Scientist: The target is a histidine kinase from Leptospira bouyouniensis, possibly just one domain of it, and the design is a 76-residue minibinder.

Target: MDLKLTDVKTFYLSIVDDLSILFQNSKIQFRHTNTSTNILIEIDTLRMRRLCINIAKNSLDLGSNVSEFMFSIHSENSTLYMIFEDDGPGMSEEMKRRVLNSKIESKKPFGAGLGLSIVRKIVLAHGGELLLTDKPSGGIRFTILLPFIEQK

Starting binder: MILILELFKGKNFFNTDLYIRGYEVIGYNYDDEKKEFDLLVVDKDNKEAILFITLDTFIEQAKKVYGEVKIIIIDE

Modelled complex:
Amino acid sequence: MDLKLTDVKTFYLSIVDDLSILFQNSKIQFRHTNTSTNILIEIDTLRMRRLCINIAKNSLDLGSNVSEFMFSIHSENSTLYMIFEDDGPGMSEEMKRRVLNSKIESKKPFGAGLGLSIVRKIVLAHGGELLLTDKPSGGIRFTILLPFIEQK
Amino acid sequence: MILILELFKGKNFFNTDLYIRGYEVIGYNYDDEKKEFDLLVVDKDNKEAILFITLDTFIEQAKKVYGEVKIIIIDE
Repeated sequence: MDLKLTDVKTFYLSIVDDLSILFQNSKIQFRHTNTSTNILIEIDTLRMRRLCINIAKNSLDLGSNVSEFMFSIHSENSTLYMIFEDDGPGMSEEMKRRVLNSKIESKKPFGAGLGLSIVRKIVLAHGGELLLTDKPSGGIRFTILLPFIEQK
Repeated sequence: MILILELFKGKNFFNTDLYIRGYEVIGYNYDDEKKEFDLLVVDKDNKEAILFITLDTFIEQAKKVYGEVKIIIIDE
């Protein structure tokens, strides 16, 4: 891990560029917002870009079952929230039960698998938290919580 | 004000009413080598969620609710 003090707005814009390219030839509408201001956070930007791309690829791989993908950033109480959402199928009951079996497995044919193990690894290596929830309106939400030290 | 948690290595159900980030923890998989948790949690409407968290962050979050927290790792 190569942690560097990073301006959150600059990082956000770089991810928006990456994901805009990723979704440009799909039917998935990419939306994004950042309501944080003047935040510096210690992250490995290359690993965090890999994380963001892996999350977005999960939705892209669902094809016609997804029509919207949302990337948002906000801050609260010295915690940066990075949120990724789609409108596809949510988490399966089997996926939730497999947490207790240490098997968060990829069910995708060929290639990198689910990507969740990589996302989990990067988040935890940053001292963060990863929360997976089902949206009330349908779809999955990845909430990544990264601590930062407020500077006064 | 002092929460004492006995945690088993690997997969287990939680036998204590414990709340982290406003979610009730109902099960976990603890990896003592990496000091990492996968938590199965529920919200107030009994909707299940998955929370991935380090032991250090878990203790930090629990202290916000319970004050002091002591973790005892059970190897059985």

What does the site look like?

Colleague: It combines a strand running from the target's E129 to T133, helical residues such as K96, V99, L100, R120 and L124, and nearby loops. The binder lays its fifth strand alongside that target strand. All structures and binding effects here are computed predictions rather than laboratory measurements.

Scientist: We'll compare each mutant with the parent sequence, the best design so far. Residues numbered up to 76 are the binder's, and higher ones are the target's. Binder loop residue N12 has no steady contact with the target. With N12T, is binding tightened or loosened?

Colleague: Greatly loosened, by the look of the prediction. The mutant has no reliable placement on the target. Contacts don't explain this, though the loop may need a backbone shape that suits asparagine better than branched threonine.

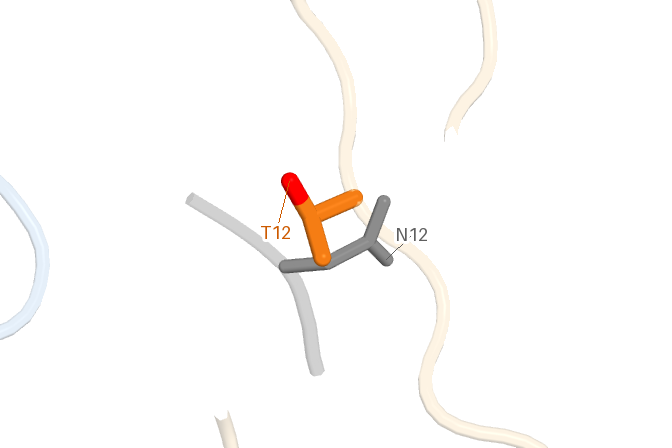
N12T overlaid on the parent's pose, with old side chains gray, new ones orange and target residues blue in these close-ups, though none is near enough to draw here. These views use one predicted model apiece and draw its polar contacts as dashes; the text goes by what most predictions agree on, which may be fewer bonds.

Scientist: On the fifth strand, L51 rests against L131 and I53 against E129. Would ordering L51V+I53N give me a better binder?

Colleague: No, a far worse one is predicted, with no dependable docking. Valine shortens one side chain and asparagine makes the other polar, so either could weaken the packing across the paired strands.

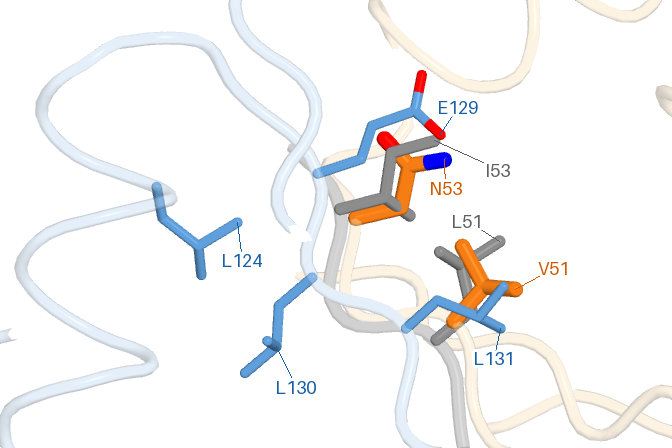
L51V+I53N beside the target's L124, E129, L130 and L131.

Scientist: L40, on the fourth strand, touches L100. F52 lies against I104, L116, R120, L130 and L132, and its backbone hydrogen-bonds to L130. What would you anticipate from L40K+F52H?

Colleague: A steep decline in predicted binding, with the placement left uncertain. Both replacements bring polar groups to largely hydrophobic surfaces, which is probably costly, although I can't divide the blame.

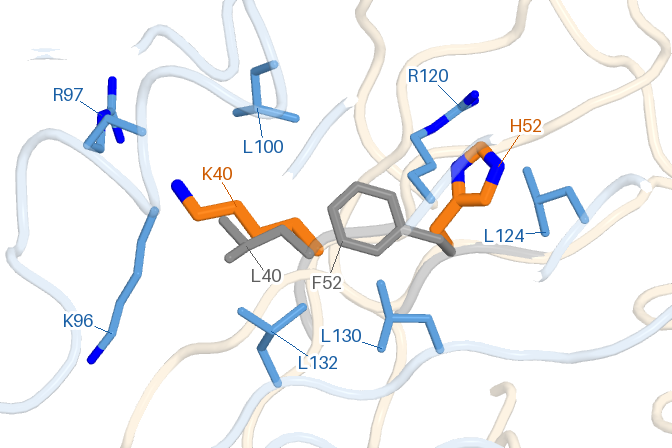
L40K+F52H overlaid on the parent's pose, near L100, R120, L130 and L132.

Scientist: A49 sits against T133, and I53 against E129. Is binding preserved, improved or reduced following A49I+I53M?

Colleague: Sharply reduced, in the prediction, and no convincing complex forms. Isoleucine may be too bulky at 49, or flexible methionine may support the strand less well than isoleucine does at 53.

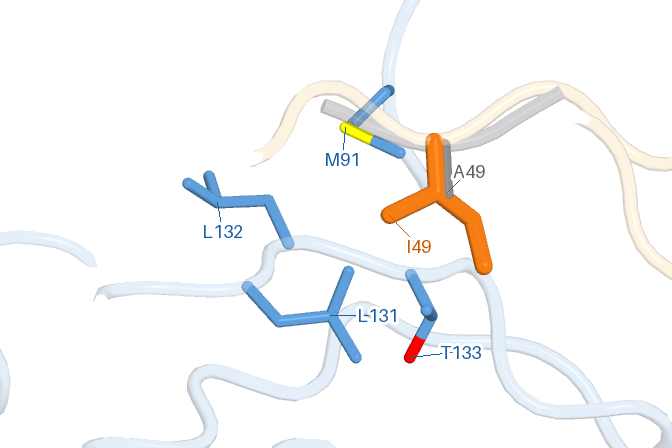
A49I overlaid on the parent's pose, near M91, L131, L132 and T133.

Scientist: G27, on the third strand, makes no lasting contact, while L51 meets L131. After G27R+L51F, how well does this binder bind?

Colleague: Probably much less well than before, going by the model. R27 only grazes L100, and F51 spreads over E129, L130 and L131. Touching more residues needn't mean fitting better: the ring may crowd the strand, or arginine may be awkward where glycine was.

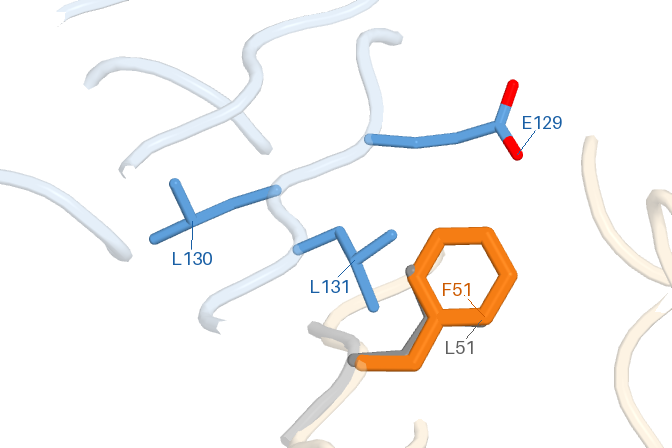
L51F beside the target's E129, L130 and L131.

Scientist: Y23, also on the third strand, leans on L131. What's the binding verdict on Y23V?

Colleague: Very unfavorable: much weaker predicted binding, without a trustworthy pose. Valine is hydrophobic but short, so I infer that it can't cover L131 as the tyrosine ring does.

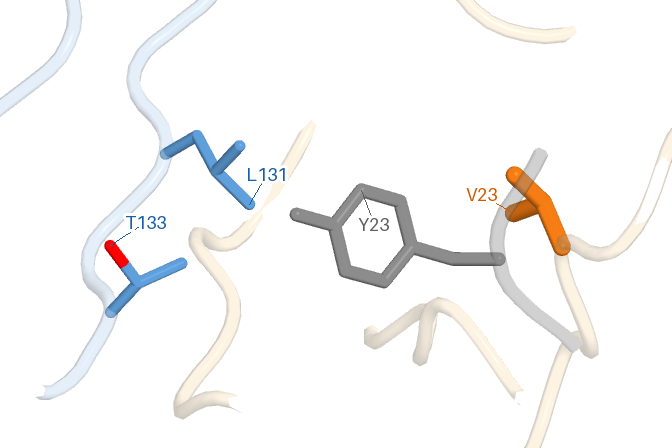
Y23V overlaid on the parent's pose, near L131 and T133.

Scientist: I50 contacts M91, K96 and V99, with a backbone hydrogen bond to L132. Does I50V tighten or loosen binding?

Colleague: Seemingly neither, in the prediction, so the parent sequence stays. V50 keeps V99 and the hydrogen bond but loses M91 and K96. Those two contacts appear dispensable when a small aliphatic side chain keeps the strand in place.

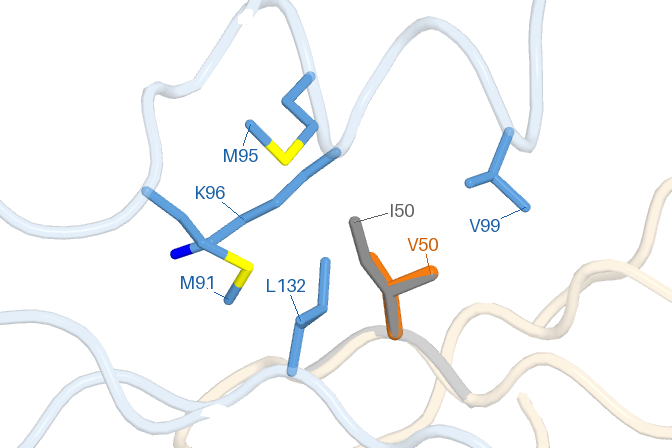
I50V among the target's M91, K96, V99 and L132.

Scientist: Take I50 again, with those same partners, and L51, against L131. Would ordering I50F+L51K get me a better binder?

Colleague: No, it's expected to be far worse, and it finds no settled position. The ring might overfill the space around 50, while lysine brings a charge next to hydrophobic L131. Either could be enough.

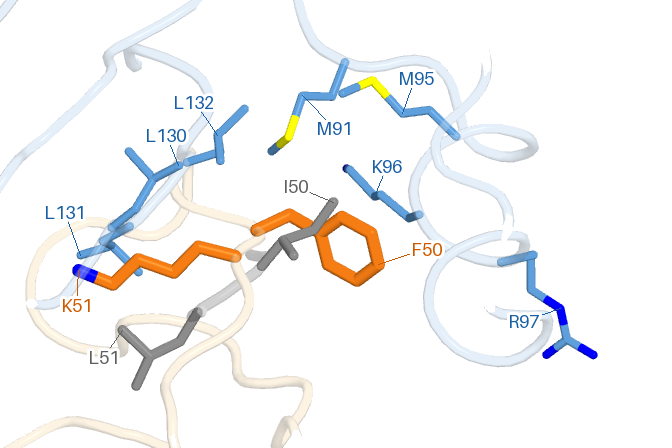
I50F+L51K overlaid on the parent's pose, near M91, K96, L131 and L132.

Scientist: Loop residue K11 touches N101, and A49 touches T133. If you tried K11I+A49K, what would you anticipate?

Colleague: A large decline, with no credible docking predicted. Isoleucine offers polar N101 no side-chain hydrogen bond, and lysine is much longer than alanine. Crowding at 49 is plausible but isn't tested separately.

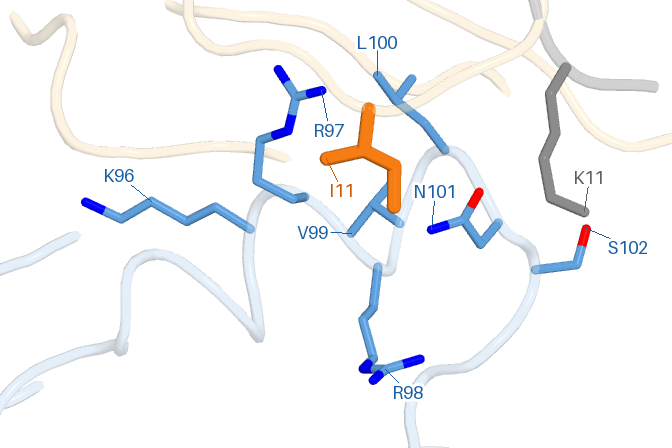
K11I overlaid on the parent's pose, near L100, N101 and S102.

Scientist: A49 meets T133, and F52 occupies the patch around I104, L116 and L130. Is binding preserved, improved or reduced following A49N+F52W?

Colleague: Heavily reduced, as modelled, and the binder's position becomes unclear. Both side chains grow, so they may push the paired strands apart. Staying aromatic at 52 doesn't rescue this combination.

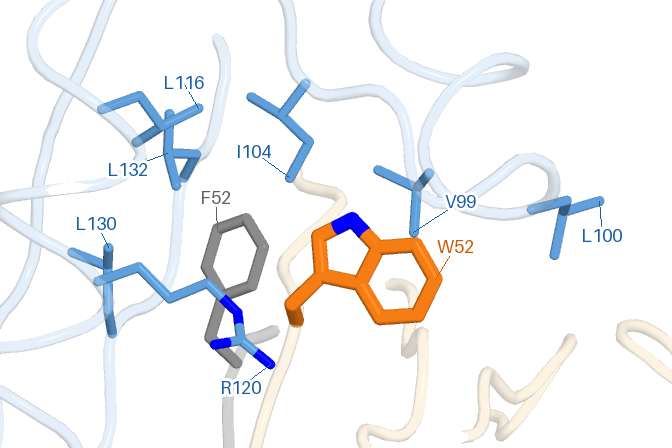
F52W overlaid on the parent's pose, near V99, I104, L116, R120 and L130.

Scientist: K11 lies against N101, and I50 against M91, K96 and V99. After K11N+I50L, how well does it bind?

Colleague: Probably better than before, according to the prediction, and this becomes the parent sequence. N11 keeps the N101 contact and adds a hydrogen bond. L50 retains K96, V99 and the backbone bond, and trades M91 for packing against L132. The new hydrogen bond, leucine's different branching, or both could account for the gain.

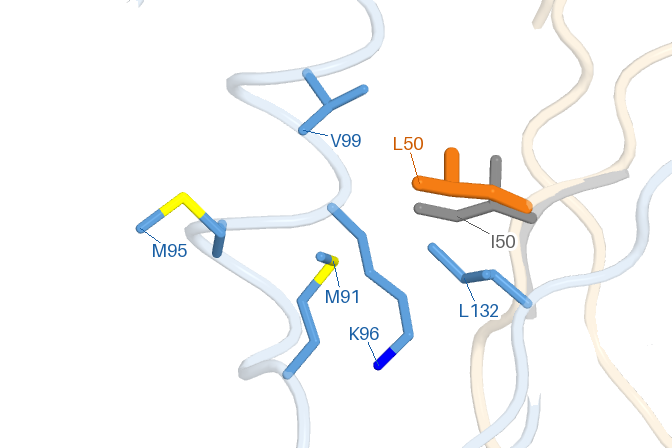
I50L among the target's M91, K96, V99 and L132.

Scientist: In this parent sequence, L51 still meets L131. What's the verdict on L51F alone?

Colleague: Strongly unfavorable: far weaker computed binding, and no reliable pose. Here the replacement is isolated, so hydrophobicity alone isn't sufficient at 51. A broad, rigid ring probably fits this surface less well than leucine.

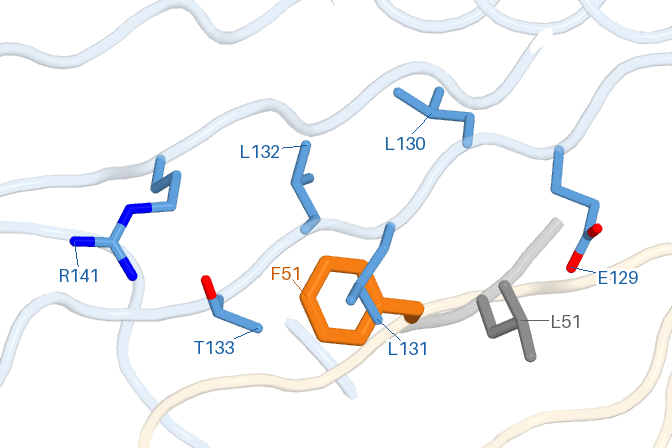
L51F overlaid on the parent's pose, along the target strand from E129 to T133.

Scientist: On the fourth strand, D38 forms a salt bridge with R120, and L40 now touches R97 and L100. With D38V+L40Y, is binding tightened or loosened?

Colleague: Loosened a great deal, the prediction suggests. V38 contacts V99 and I104 but can't form the salt bridge, and Y40 keeps only L100. Elsewhere, E48 loses its contact with E93 and its salt bridge to R97, and A49 leaves T133. Lost charge pairing and tyrosine's bulk are both plausible causes.

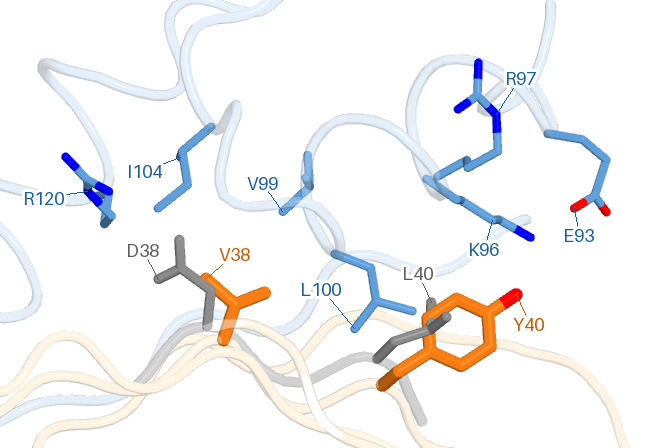
D38V+L40Y near the target's R97, V99, L100, I104 and R120.

Scientist: E36 also forms a salt bridge with R120 and rests on L124, while A49 sits on T133. Would ordering E36S+A49G give me a better binder?

Colleague: No, the predicted binder is much worse. S36 just brushes R120 and L124, and G49 scarcely reaches M91, L132 and T133. The binder shifts: L50 picks up M91, but N29 loses a hydrogen bond to the L100 backbone and E48 leaves E93. Serine is probably too short, and glycine may make the strand too flexible.

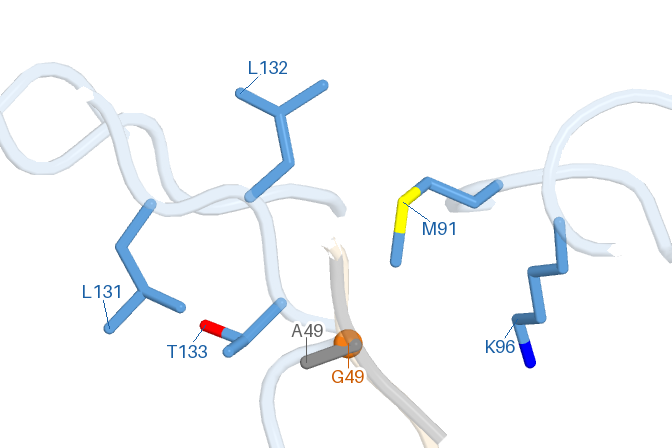
A49G near the target's M91, L131, L132 and T133.

Scientist: N11 hydrogen-bonds to N101, and L50 lies against K96, V99 and L132. What outcome would you anticipate for N11K+L50F?

Colleague: A severe decline in expected binding, with no well-defined complex. The starting binder docks with lysine at 11, and both mutants with phenylalanine at 50 fare badly. That makes the ring the likelier cause, although it never appears alone.

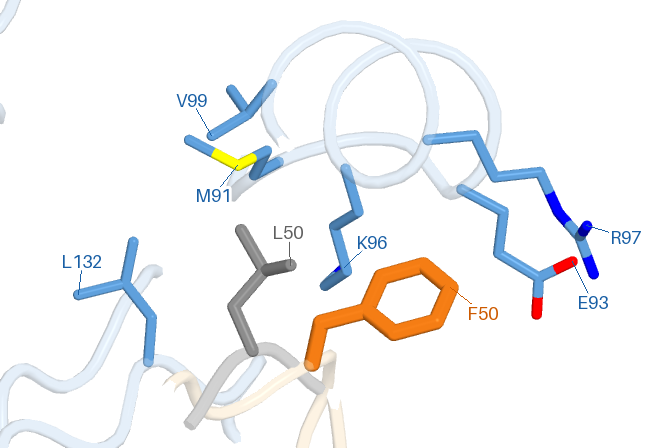
L50F overlaid on the parent's pose, near M91, K96, V99 and L132.

Scientist: Loop residue R21 forms a salt bridge with E129 and touches L145, and E36 pairs with R120 and touches L124. Is binding preserved, improved or reduced following R21H+E36Q?

Colleague: Preserved, as predicted, so the parent sequence is unchanged. H21 touches and hydrogen-bonds to E129, though it loses L145. Q36 hydrogen-bonds to R120 and keeps L124. Polar side chains with enough reach can apparently stand in for these two salt bridges.

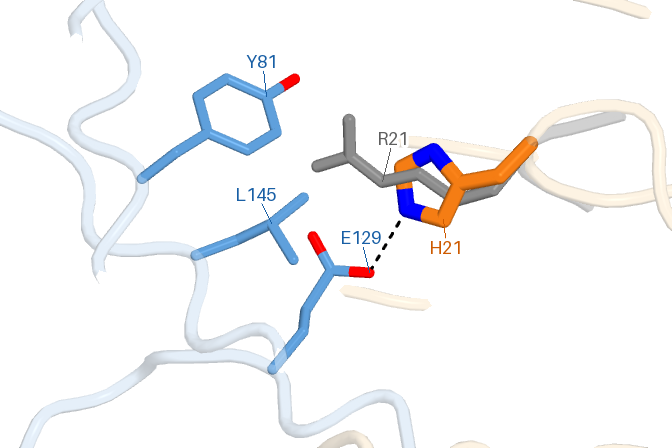
R21H beside the target's Y81, E129 and L145.

Scientist: In the current parent sequence, loop residue F13 rests on L100. After F13K, how well does it bind?

Colleague: Probably better than before, by the model, and it becomes the parent sequence. K13 itself makes no steady contact. Instead, E48 gains packing and a salt bridge with K96, and L50 reaches M91. Meanwhile N11 stops packing against N101, N29 loses its hydrogen bond to L100, and E48 no longer packs against E93. The benefit seems indirect: removing the ring may let the fifth strand settle more favorably.

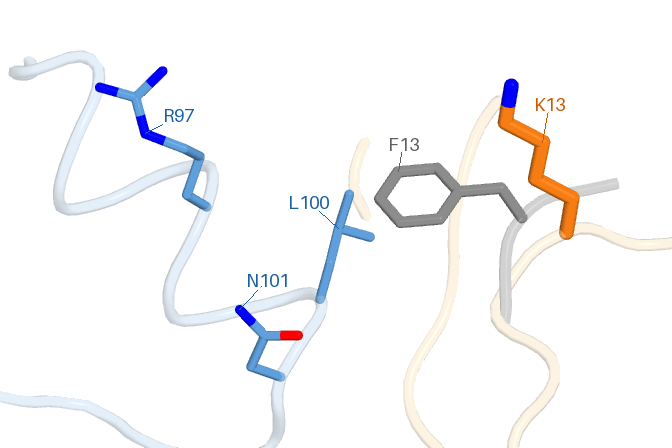
F13K near the target's R97, L100 and N101.

Scientist: With K13 in place, L51 continues to meet L131. What's the binding verdict on L51F here?

Colleague: Unfavorable by a wide margin: predicted binding is much weaker and the docking is again uncertain. The likely mismatch in shape persists with the altered loop.

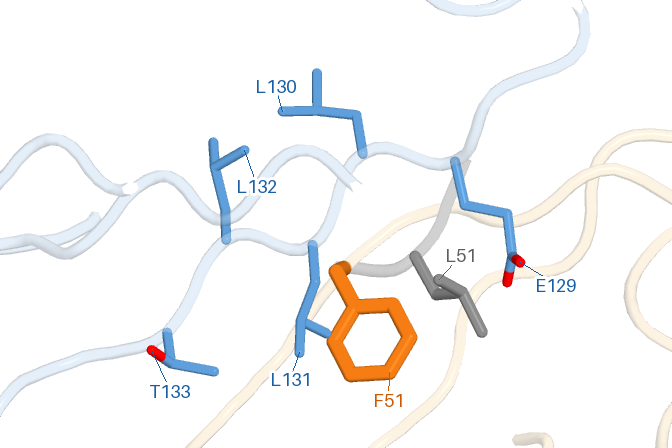
L51F overlaid on the updated parent's pose, along the target strand from E129 to T133.

Scientist: Which design comes out best overall?

Colleague: The one carrying K11N+F13K+I50L. It is predicted to bind far better than the starting design, with a confidently modelled interface.

Final binder: MILILELFKGNNKFNTDLYIRGYEVIGYNYDDEKKEFDLLVVDKDNKEALLFITLDTFIEQAKKVYGEVKIIIIDE

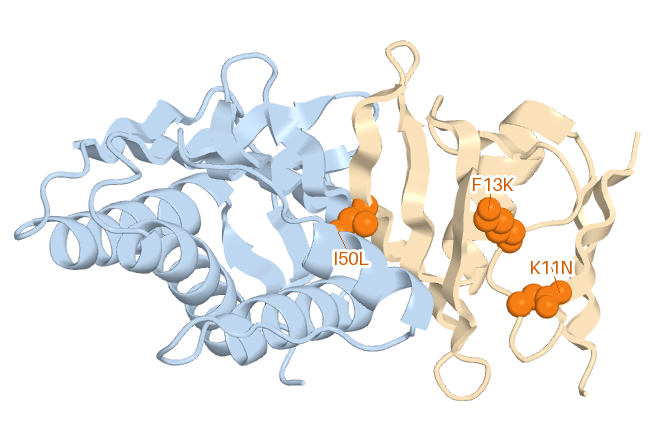
The whole final complex, with the target pale blue, the binder pale orange and the side chains that differ from the start as orange spheres.

Scientist: So what does this target want from a binder?

Colleague: The predictions favor a closely fitted strand, with the backbones of binder residues 50 and 52 hydrogen-bonded to the target's L132 and L130. Position 50 suits an aliphatic side chain against V99, with leucine in the best design. Leucine at 51 and tyrosine at 23 cover L131, and phenylalanine at 52 fills the largely hydrophobic patch around V99, I104, L124 and L130. They also favor keeping A49, I53 and L40, though those are only ever changed in pairs.

Around that core, they favor polar partners: D38 and a long acid or amide at 36 for R120, a hydrogen-bond donor at 21 for E129, and E48 for K96. In the loop, lysine is preferred to phenylalanine at 13, and asparagine at 11 comes along with L50.

The predictions most clearly argue against phenylalanine at 51, valine at 23 and threonine at 12, even though N12 has no steady target contact. Less certainly, they discourage a ring at 50, resizing 49 or 52, and putting charges against the target's hydrophobic surfaces.